The target was a DUF4224 domain-containing protein from Comamonas.

Target sequence: MAEFLTSQERRELTGFAWRGKQADWLRSKGLPFKTDGSRLIVLRTHVHQWLAGKKFSGGGGVNLGAIK

Starting nanobody, numbered sequentially rather than by an antibody scheme: DVQLVESGGGLVQPGGSLRLSCAASGRTFSRSVMGWFRQAPGKAREFVVAILRSGSAIDAVSLEGRFTISRDNAKNTVYLQINSLRPEDTAVYYCASLEPGSLRPVTTNDAFDYWGQGTLVTVSS

Backbone model:
Amino acid sequence: MAEFLTSQERRELTGFAWRGKQADWLRSKGLPFKTDGSRLIVLRTHVHQWLAGKKFSGGGGVNLGAIK
Amino acid sequence: DVQLVESGGGLVQPGGSLRLSCAASGRTFSRSVMGWFRQAPGKAREFVVAILRSGSAIDAVSLEGRFTISRDNAKNTVYLQINSLRPEDTAVYYCASLEPGSLRPVTTNDAFDYWGQGTLVTVSS
Repeated sequence: MAEFLTSQERRELTGFAWRGKQADWLRSKGLPFKTDGSRLIVLRTHVHQWLAGKKFSGGGGVNLGAIK
Repeated sequence: DVQLVESGGGLVQPGGSLRLSCAASGRTFSRSVMGWFRQAPGKAREFVVAILRSGSAIDAVSLEGRFTISRDNAKNTVYLQINSLRPEDTAVYYCASLEPGSLRPVTTNDAFDYWGQGTLVTVSS
């Protein structure tokens, strides 16, 4: 089982093709993500937890993606 | 608006199998993330499984692979196959949908935007 969402899975989950808008969507929904160079990284386990109803706090450690 | 109608519930014996259906109407079903939840008497509603538009599934680990989700985008229908049924699976099963492309924050029921009325599954003891 892949640790991160694939590019296609990110597009399907967020509804956007572009990384910037995908990051905006993830941020607006409170789903954690990271950027690594040109890659947008979303953990599959975080998506599972989020779908199950977990609220991720915005304080300090959650939504830590760098948007550049 | 999206309307979701579950069907296929009923009384089954332990060890049996059941297939639930959820027919969607209204908005563009083929892009939606679809999910199944359940609520046993006296318990909180529990996530079961979700499926992305292409068929990629996100399962609840605690359910031991007994629940399989599938979708037929041409029929605007999502299915839940439940195998090796146990009395603990007795619950009302709800279909839910998440519309992609919305930037509005989640305010109440976490991730999903629309919910069905539920279908009752009773596993005899």

Every structure and every verdict on binding here came from computation, and none from measurement.

The first design, S54K+F112W, came out far behind the starting nanobody in the prediction. In CDR2, the binder's S54 had hydrogen-bonded to target E12 through both backbone and side chain, while F112 in CDR3 had rested against target L51. The variant could not be placed reliably on the target, so its contacts offered no explanation. The starting sequence remained the working design.

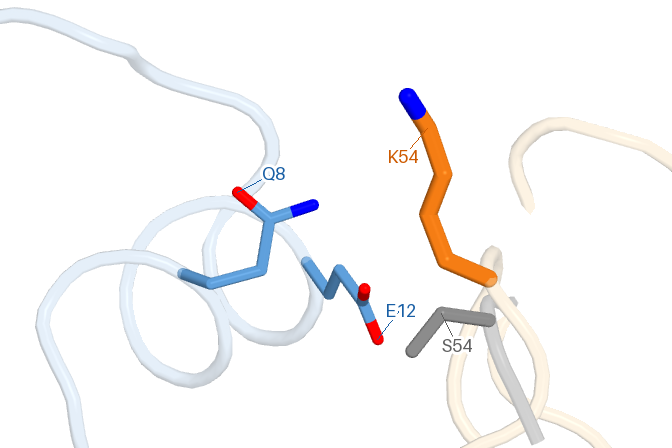
S54K is shown near target Q8 and E12, with the old side chain in gray, the new one in orange and target residues in blue. Each close-up shows one of several predicted models, with close polar atoms joined by dashes; a bond that most other predictions lack is treated as absent in the text.

T107S+F112W came out ahead in the prediction. Neither threonine nor serine at binder position 107 held a steady contact. W112 kept the packing against target L51 and added a hydrogen bond to its backbone. Tryptophan's ring carries an NH donor that phenylalanine lacks, a plausible source of the gain, though the swaps were not tested separately. Both entered the working design.

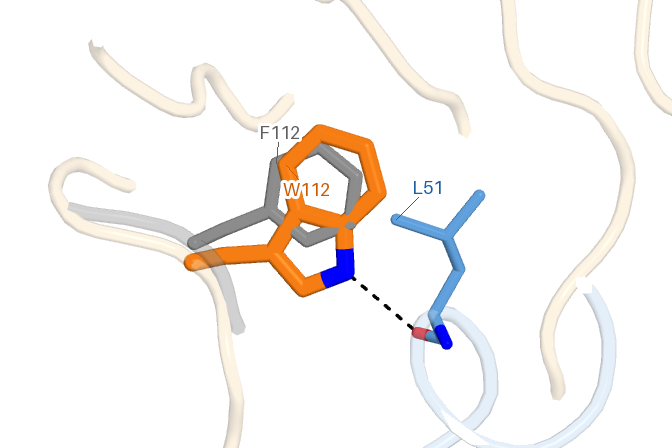
F112W is shown beside target L51.

With S54E+D59Y+L103I, the prediction fell far behind the working design, and no dependable pose emerged. The binder's S54 had bonded to target E12, and D59 had grazed target H48. In CDR3, L103 had lain against target F16, D24 and W25, with a backbone hydrogen bond to S28. A glutamate beside E12 might have been repelled, but the cause remained unresolved.

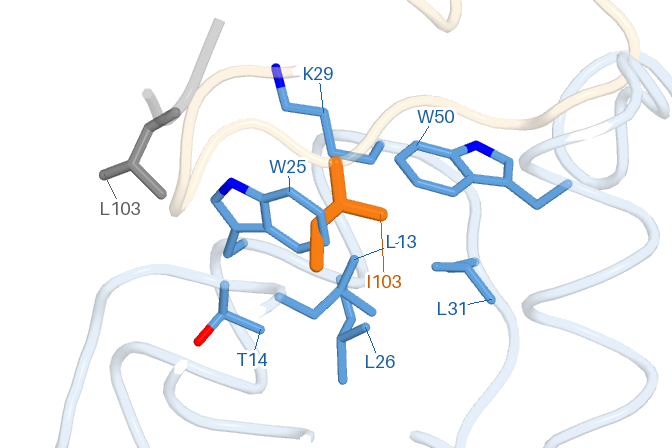
L103I is shown among target L13, T14, W25, L26, K29, L31 and W50, with the variant laid onto the earlier pose.

R31N+S54W also finished far behind in the prediction. The binder's R31, in CDR1, had only brushed target G15, whereas S54 had been bonded to E12. Tryptophan replaced a small hydroxyl with a large, rigid ring that may have been hard to accommodate, although the modelled complex was too uncertain to confirm this.

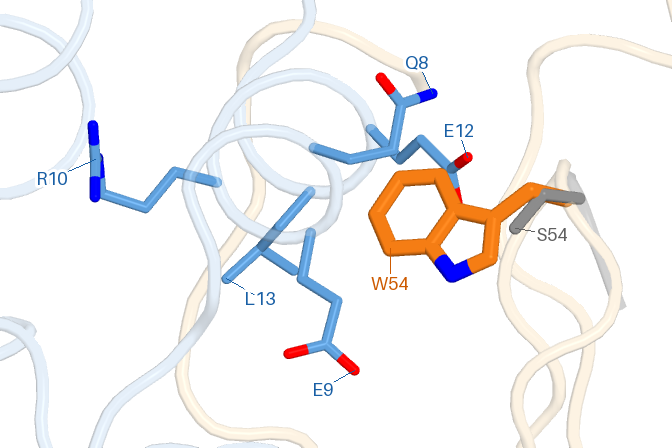
S54W is shown near target Q8, E9, R10, E12 and L13, with the variant laid onto the earlier pose.

R53P+S54K+S102D came out far ahead in the prediction, and the binder shifted on the target. P53 packed against target E12, as arginine had. K54 gave up serine's side-chain hydrogen bond but kept the backbone one and lay against E12, bringing a positive charge near an acidic residue. In CDR3, position 102 exchanged a backbone hydrogen bond to target W25 for packing on F16, while the binder's L103 let go of target F16, D24 and W25.

Proline may have steadied CDR2, but no swap could take individual credit. S54K had also been part of the first design, so its effect apparently depended on the residues around it. All three swaps joined the working design.

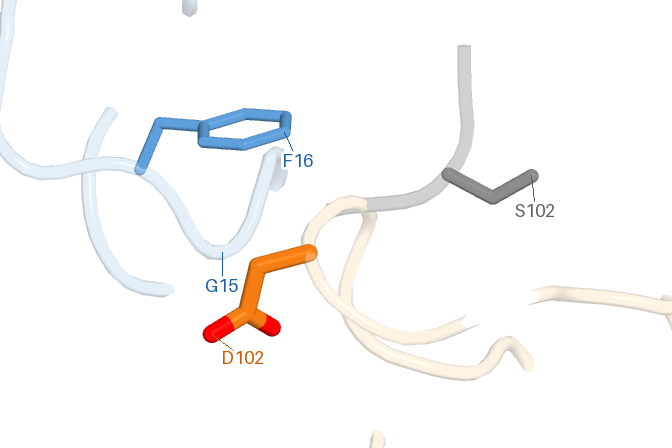
S102D is shown beside target G15 and F16, with the earlier binder laid onto this design's pose.

The prediction put A50V+L52K+G101Y far behind, without a trustworthy pose. In CDR2, the binder's A50 had skimmed target L51, and L52 had packed against target E9 and E12. G101 in CDR3 had formed a backbone-to-backbone hydrogen bond with target T14. Glycine permits close approaches and unusual backbone angles, which tyrosine may have prevented.

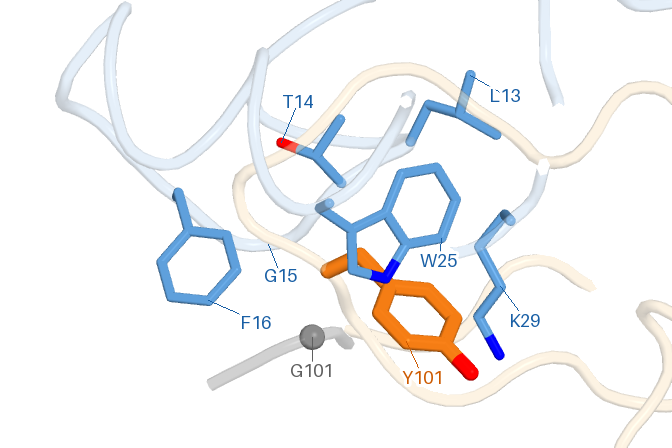
G101Y is shown among target L13, T14, G15, F16, W25 and K29, with the variant laid onto the earlier pose.

I58V+L98D landed far behind in the prediction, again with no reliable placement. The binder's I58 in CDR2 had packed on target H48 and L51, and L98 in CDR3 on target W25 and W50. Valine shortened one hydrophobic side chain, and aspartate put a charge where the other had met aromatic rings. Either could have weakened the modelled packing.

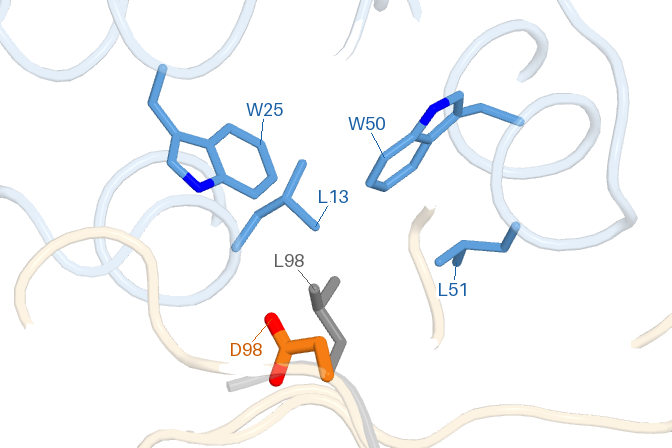
L98D is shown near target L13, W25, W50 and L51, with the variant laid onto the earlier pose.

For K54N+D102S+A111F, the predicted result was far behind the working design. The swaps replaced the binder's lysine against target E12, its aspartate against F16 and its CDR3 alanine against W50. Lost charge complementarity or crowding by phenylalanine were both possible, but the pose was too doubtful to distinguish them.

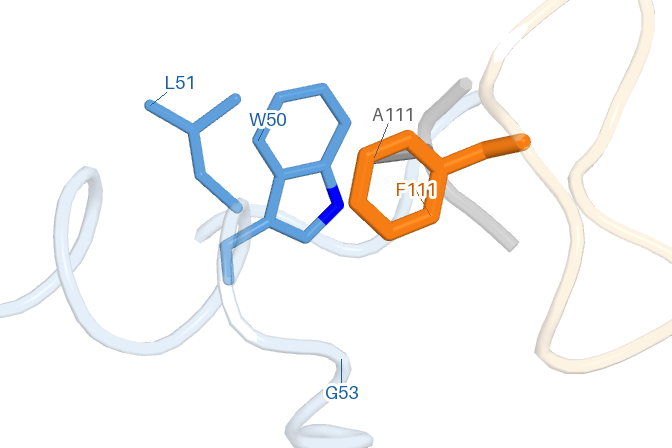
A111F is shown beside target W50, L51 and G53.

S56N+A111L came out far behind in the prediction as well. In CDR2, the faint touch of the binder's S56 on target E9 disappeared with asparagine. L111 still packed on target W50, but the binder's framework residue F47 lost target H48. The larger side chain at 111 may have disturbed how the binder sat on that helix, though S56N could also have contributed.

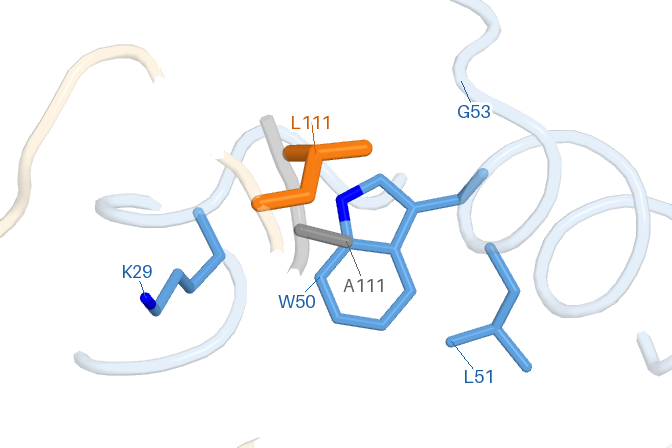
A111L is shown beside target K29, W50, L51 and G53.

D59N+G101A fell behind in the prediction. The binder's N59 grazed target H48 much as aspartate had. A101 packed on target F16 but lost glycine's backbone hydrogen bond to T14. The binder's D102 also left F16, and R31 lost the hydrogen bond it made to the backbone of target G15 in the working design. Even a methyl group at 101 seemed enough to unsettle this stretch of the interface.

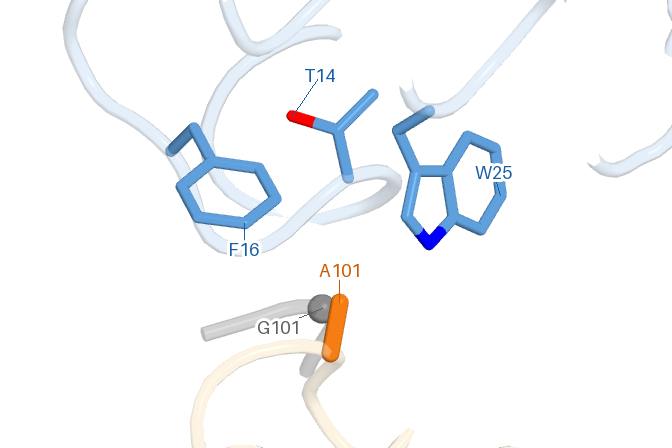
G101A is shown beside target T14, F16 and W25.

R31H+G101E ended far behind in the prediction. The binder's shorter H31 had no steady contact in place of arginine's bond to target G15. E101 packed on target F16 and W25 and formed a salt bridge with K29, yet the backbone bond to T14 vanished, as did the binder's D102 contact with F16. Attractive new side-chain contacts apparently did not make up for the lost bonds to the target's backbone.

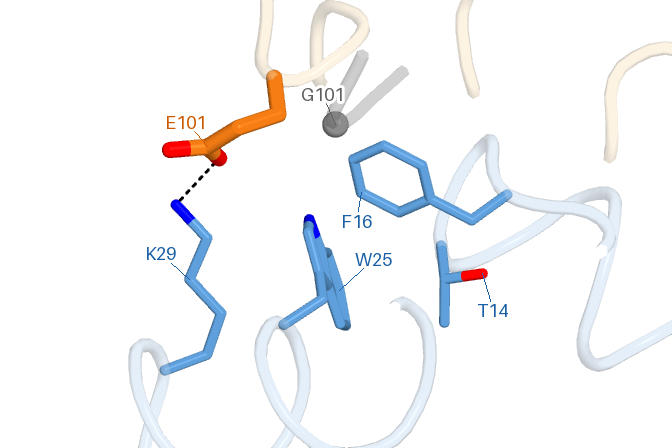
G101E is shown among target T14, F16, W25 and K29.

K54D+W112F trailed far behind in the prediction. The binder's D54 still lay against target E12, but now set like charges close together and lacked the backbone hydrogen bond. F112 packed on target L51 without bonding to its backbone. Elsewhere, the binder's R31, V33 and F47 lost target G15, L13 and H48, respectively. A new salt bridge from binder D113 to target K29 did not rescue the design, and repulsion at E12 was a likely part of the cost.

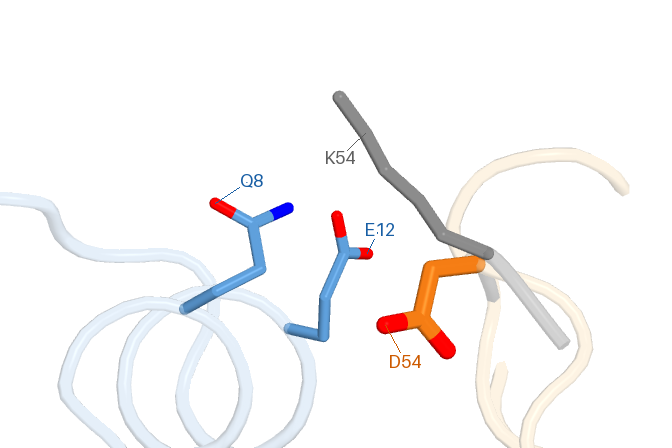
K54D is shown beside target Q8 and E12.

The prediction placed P53K+D110I far behind. The binder's K53 packed on target E12 and gained a backbone hydrogen bond to it, while I110 in CDR3 lost aspartate's marginal contact with target K55. The pose shifted: the binder's D102 left target F16 to bond through its backbone to W25 and K29, and L103 returned to F16. The binder's R31 and V33 lost target G15 and L13. Proline may therefore have mattered more for loop shape than for direct contact, though D110I clouded that inference.

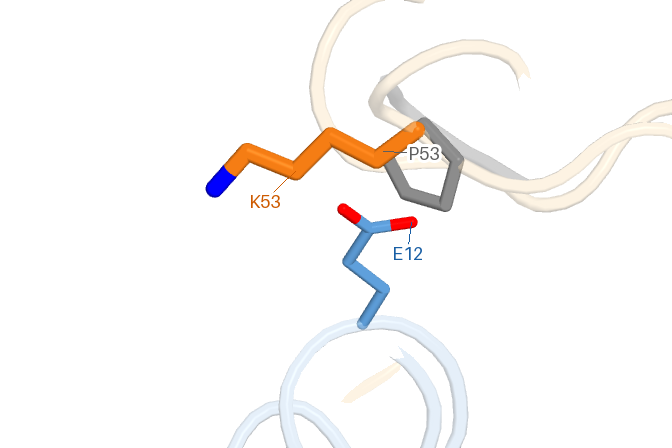
P53K is shown beside target E12.

L98V+W112F came out behind in the prediction. The binder's shorter V98 reached target W25 but no longer W50, and F112 again lacked the hydrogen bond to target L51. The binder's L52 also lost target E12. New contacts from binder V106 to target W25, and from binder A111 and D113 to target K29, seemingly did not offset those losses.

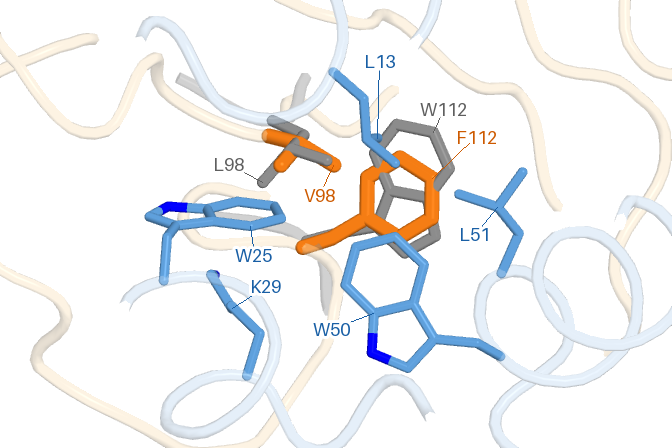
L98V+W112F is shown among target L13, W25, K29, W50 and L51.

With D59Q+N109W, the design again slipped behind in the prediction. Binder positions 59 and 109 only skimmed target H48 and K55, both before and after, so local contacts explained little. The pose moved much as it had with P53K+D110I: the binder's D102 turned toward target W25 and K29, L103 took its place on F16, and R31 lost its bond to G15.

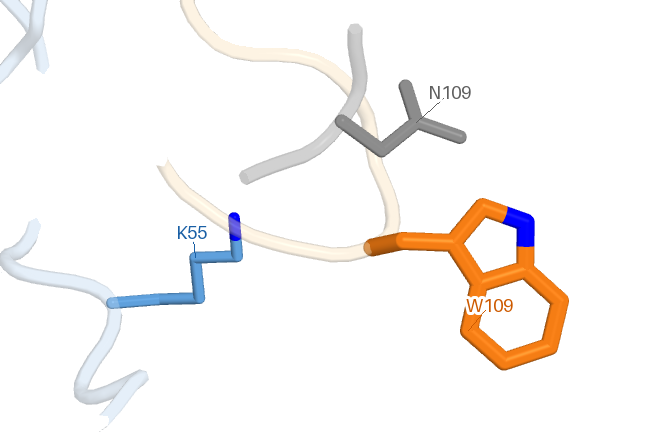
N109W is shown beside target K55.

P53R+D59E+L98F finished behind in the prediction. The binder's R53 made only glancing contact with target E12, E59 gained a backbone hydrogen bond to target H48, and F98 added target L51 to its packing on W25 and W50. In a shifted pose, the binder's P100 met target L13 and T14, and L103 met F16. However, the binder's R31, V33 and D102 lost target G15, L13 and F16, respectively. Those recurring losses suggested that the overall seating mattered more than extra local packing.

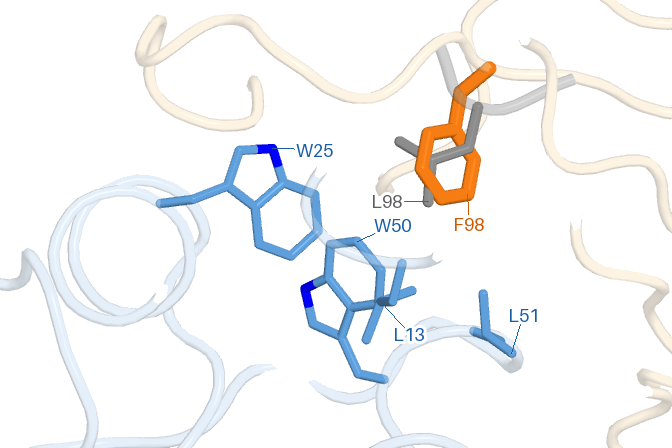
L98F is shown among target L13, W25, W50 and L51.

E99V+N109K came out ahead in the prediction. Neither glutamate nor valine at binder position 99 touched the target steadily. K109 packed against target K29, where asparagine had merely grazed K55. Since both partners were lysines, this presumably involved their hydrocarbon stems. The binder's I58 also gained packing on target V47, and D59 settled against H48. The swaps may have improved the seating of CDR3, though their shares were unknown, and both were kept.

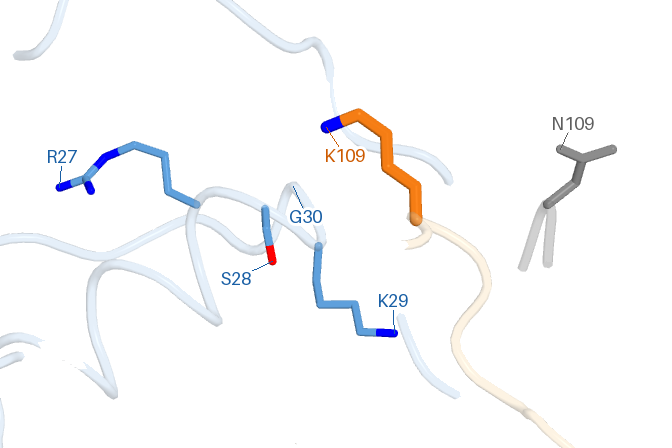
N109K is shown near target R27, S28, K29 and G30, with the earlier binder laid onto this design's pose.

This was the best design overall. It carried R53P+S54K+E99V+S102D+T107S+N109K+F112W and stood far ahead of the starting nanobody in the prediction, with a confidently modelled interface.

Final sequence: DVQLVESGGGLVQPGGSLRLSCAASGRTFSRSVMGWFRQAPGKAREFVVAILPKGSAIDAVSLEGRFTISRDNAKNTVYLQINSLRPEDTAVYYCASLVPGDLRPVSTKDAWDYWGQGTLVTVSS

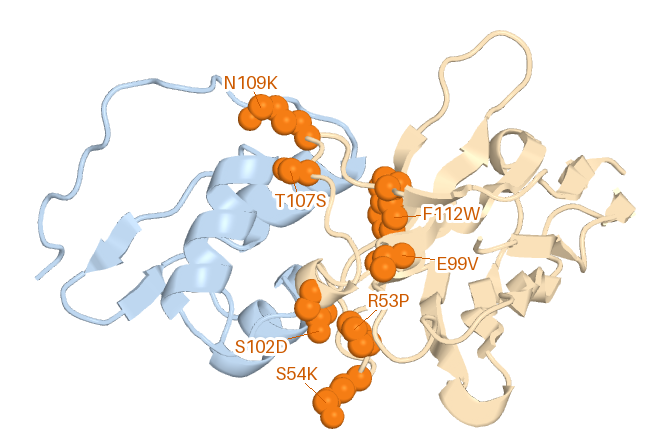
The whole final complex is shown with the target in pale blue, the binder in pale orange and side chains that differ from the start as orange spheres.

Because every design combined swaps, the preferences at single positions remained inferences. The predictions favored hydrophobic cover for the target's helical surface: binder F47 and I58 against target H48 and L51, binder L98 spanning target W25 and W50, and binder V33 on target L13. Beside target W50 and L51, they favored a small alanine at binder position 111 and a tryptophan at 112 that could both pack and donate a hydrogen bond.

Around the target's acidic E9 and E12, they favored binder L52 for packing and the combination of P53 with a positive K54. Along target T14, G15 and F16, they favored binder G101 and R31 bonding to the backbone, with D102 resting on F16. Near target S28, K29 and K55, the best model used polar CDR3 residues: S107 bonded to S28, K109 packed on K29, and D110 formed a salt bridge with K55.

The predictions disfavored designs with an acid at binder position 54, any tested replacement of G101, a shorter or charged residue at 98, or added bulk at 111. Above all, they favored preserving the backbone hydrogen bonds and the pose that supported them over collecting extra side-chain contacts.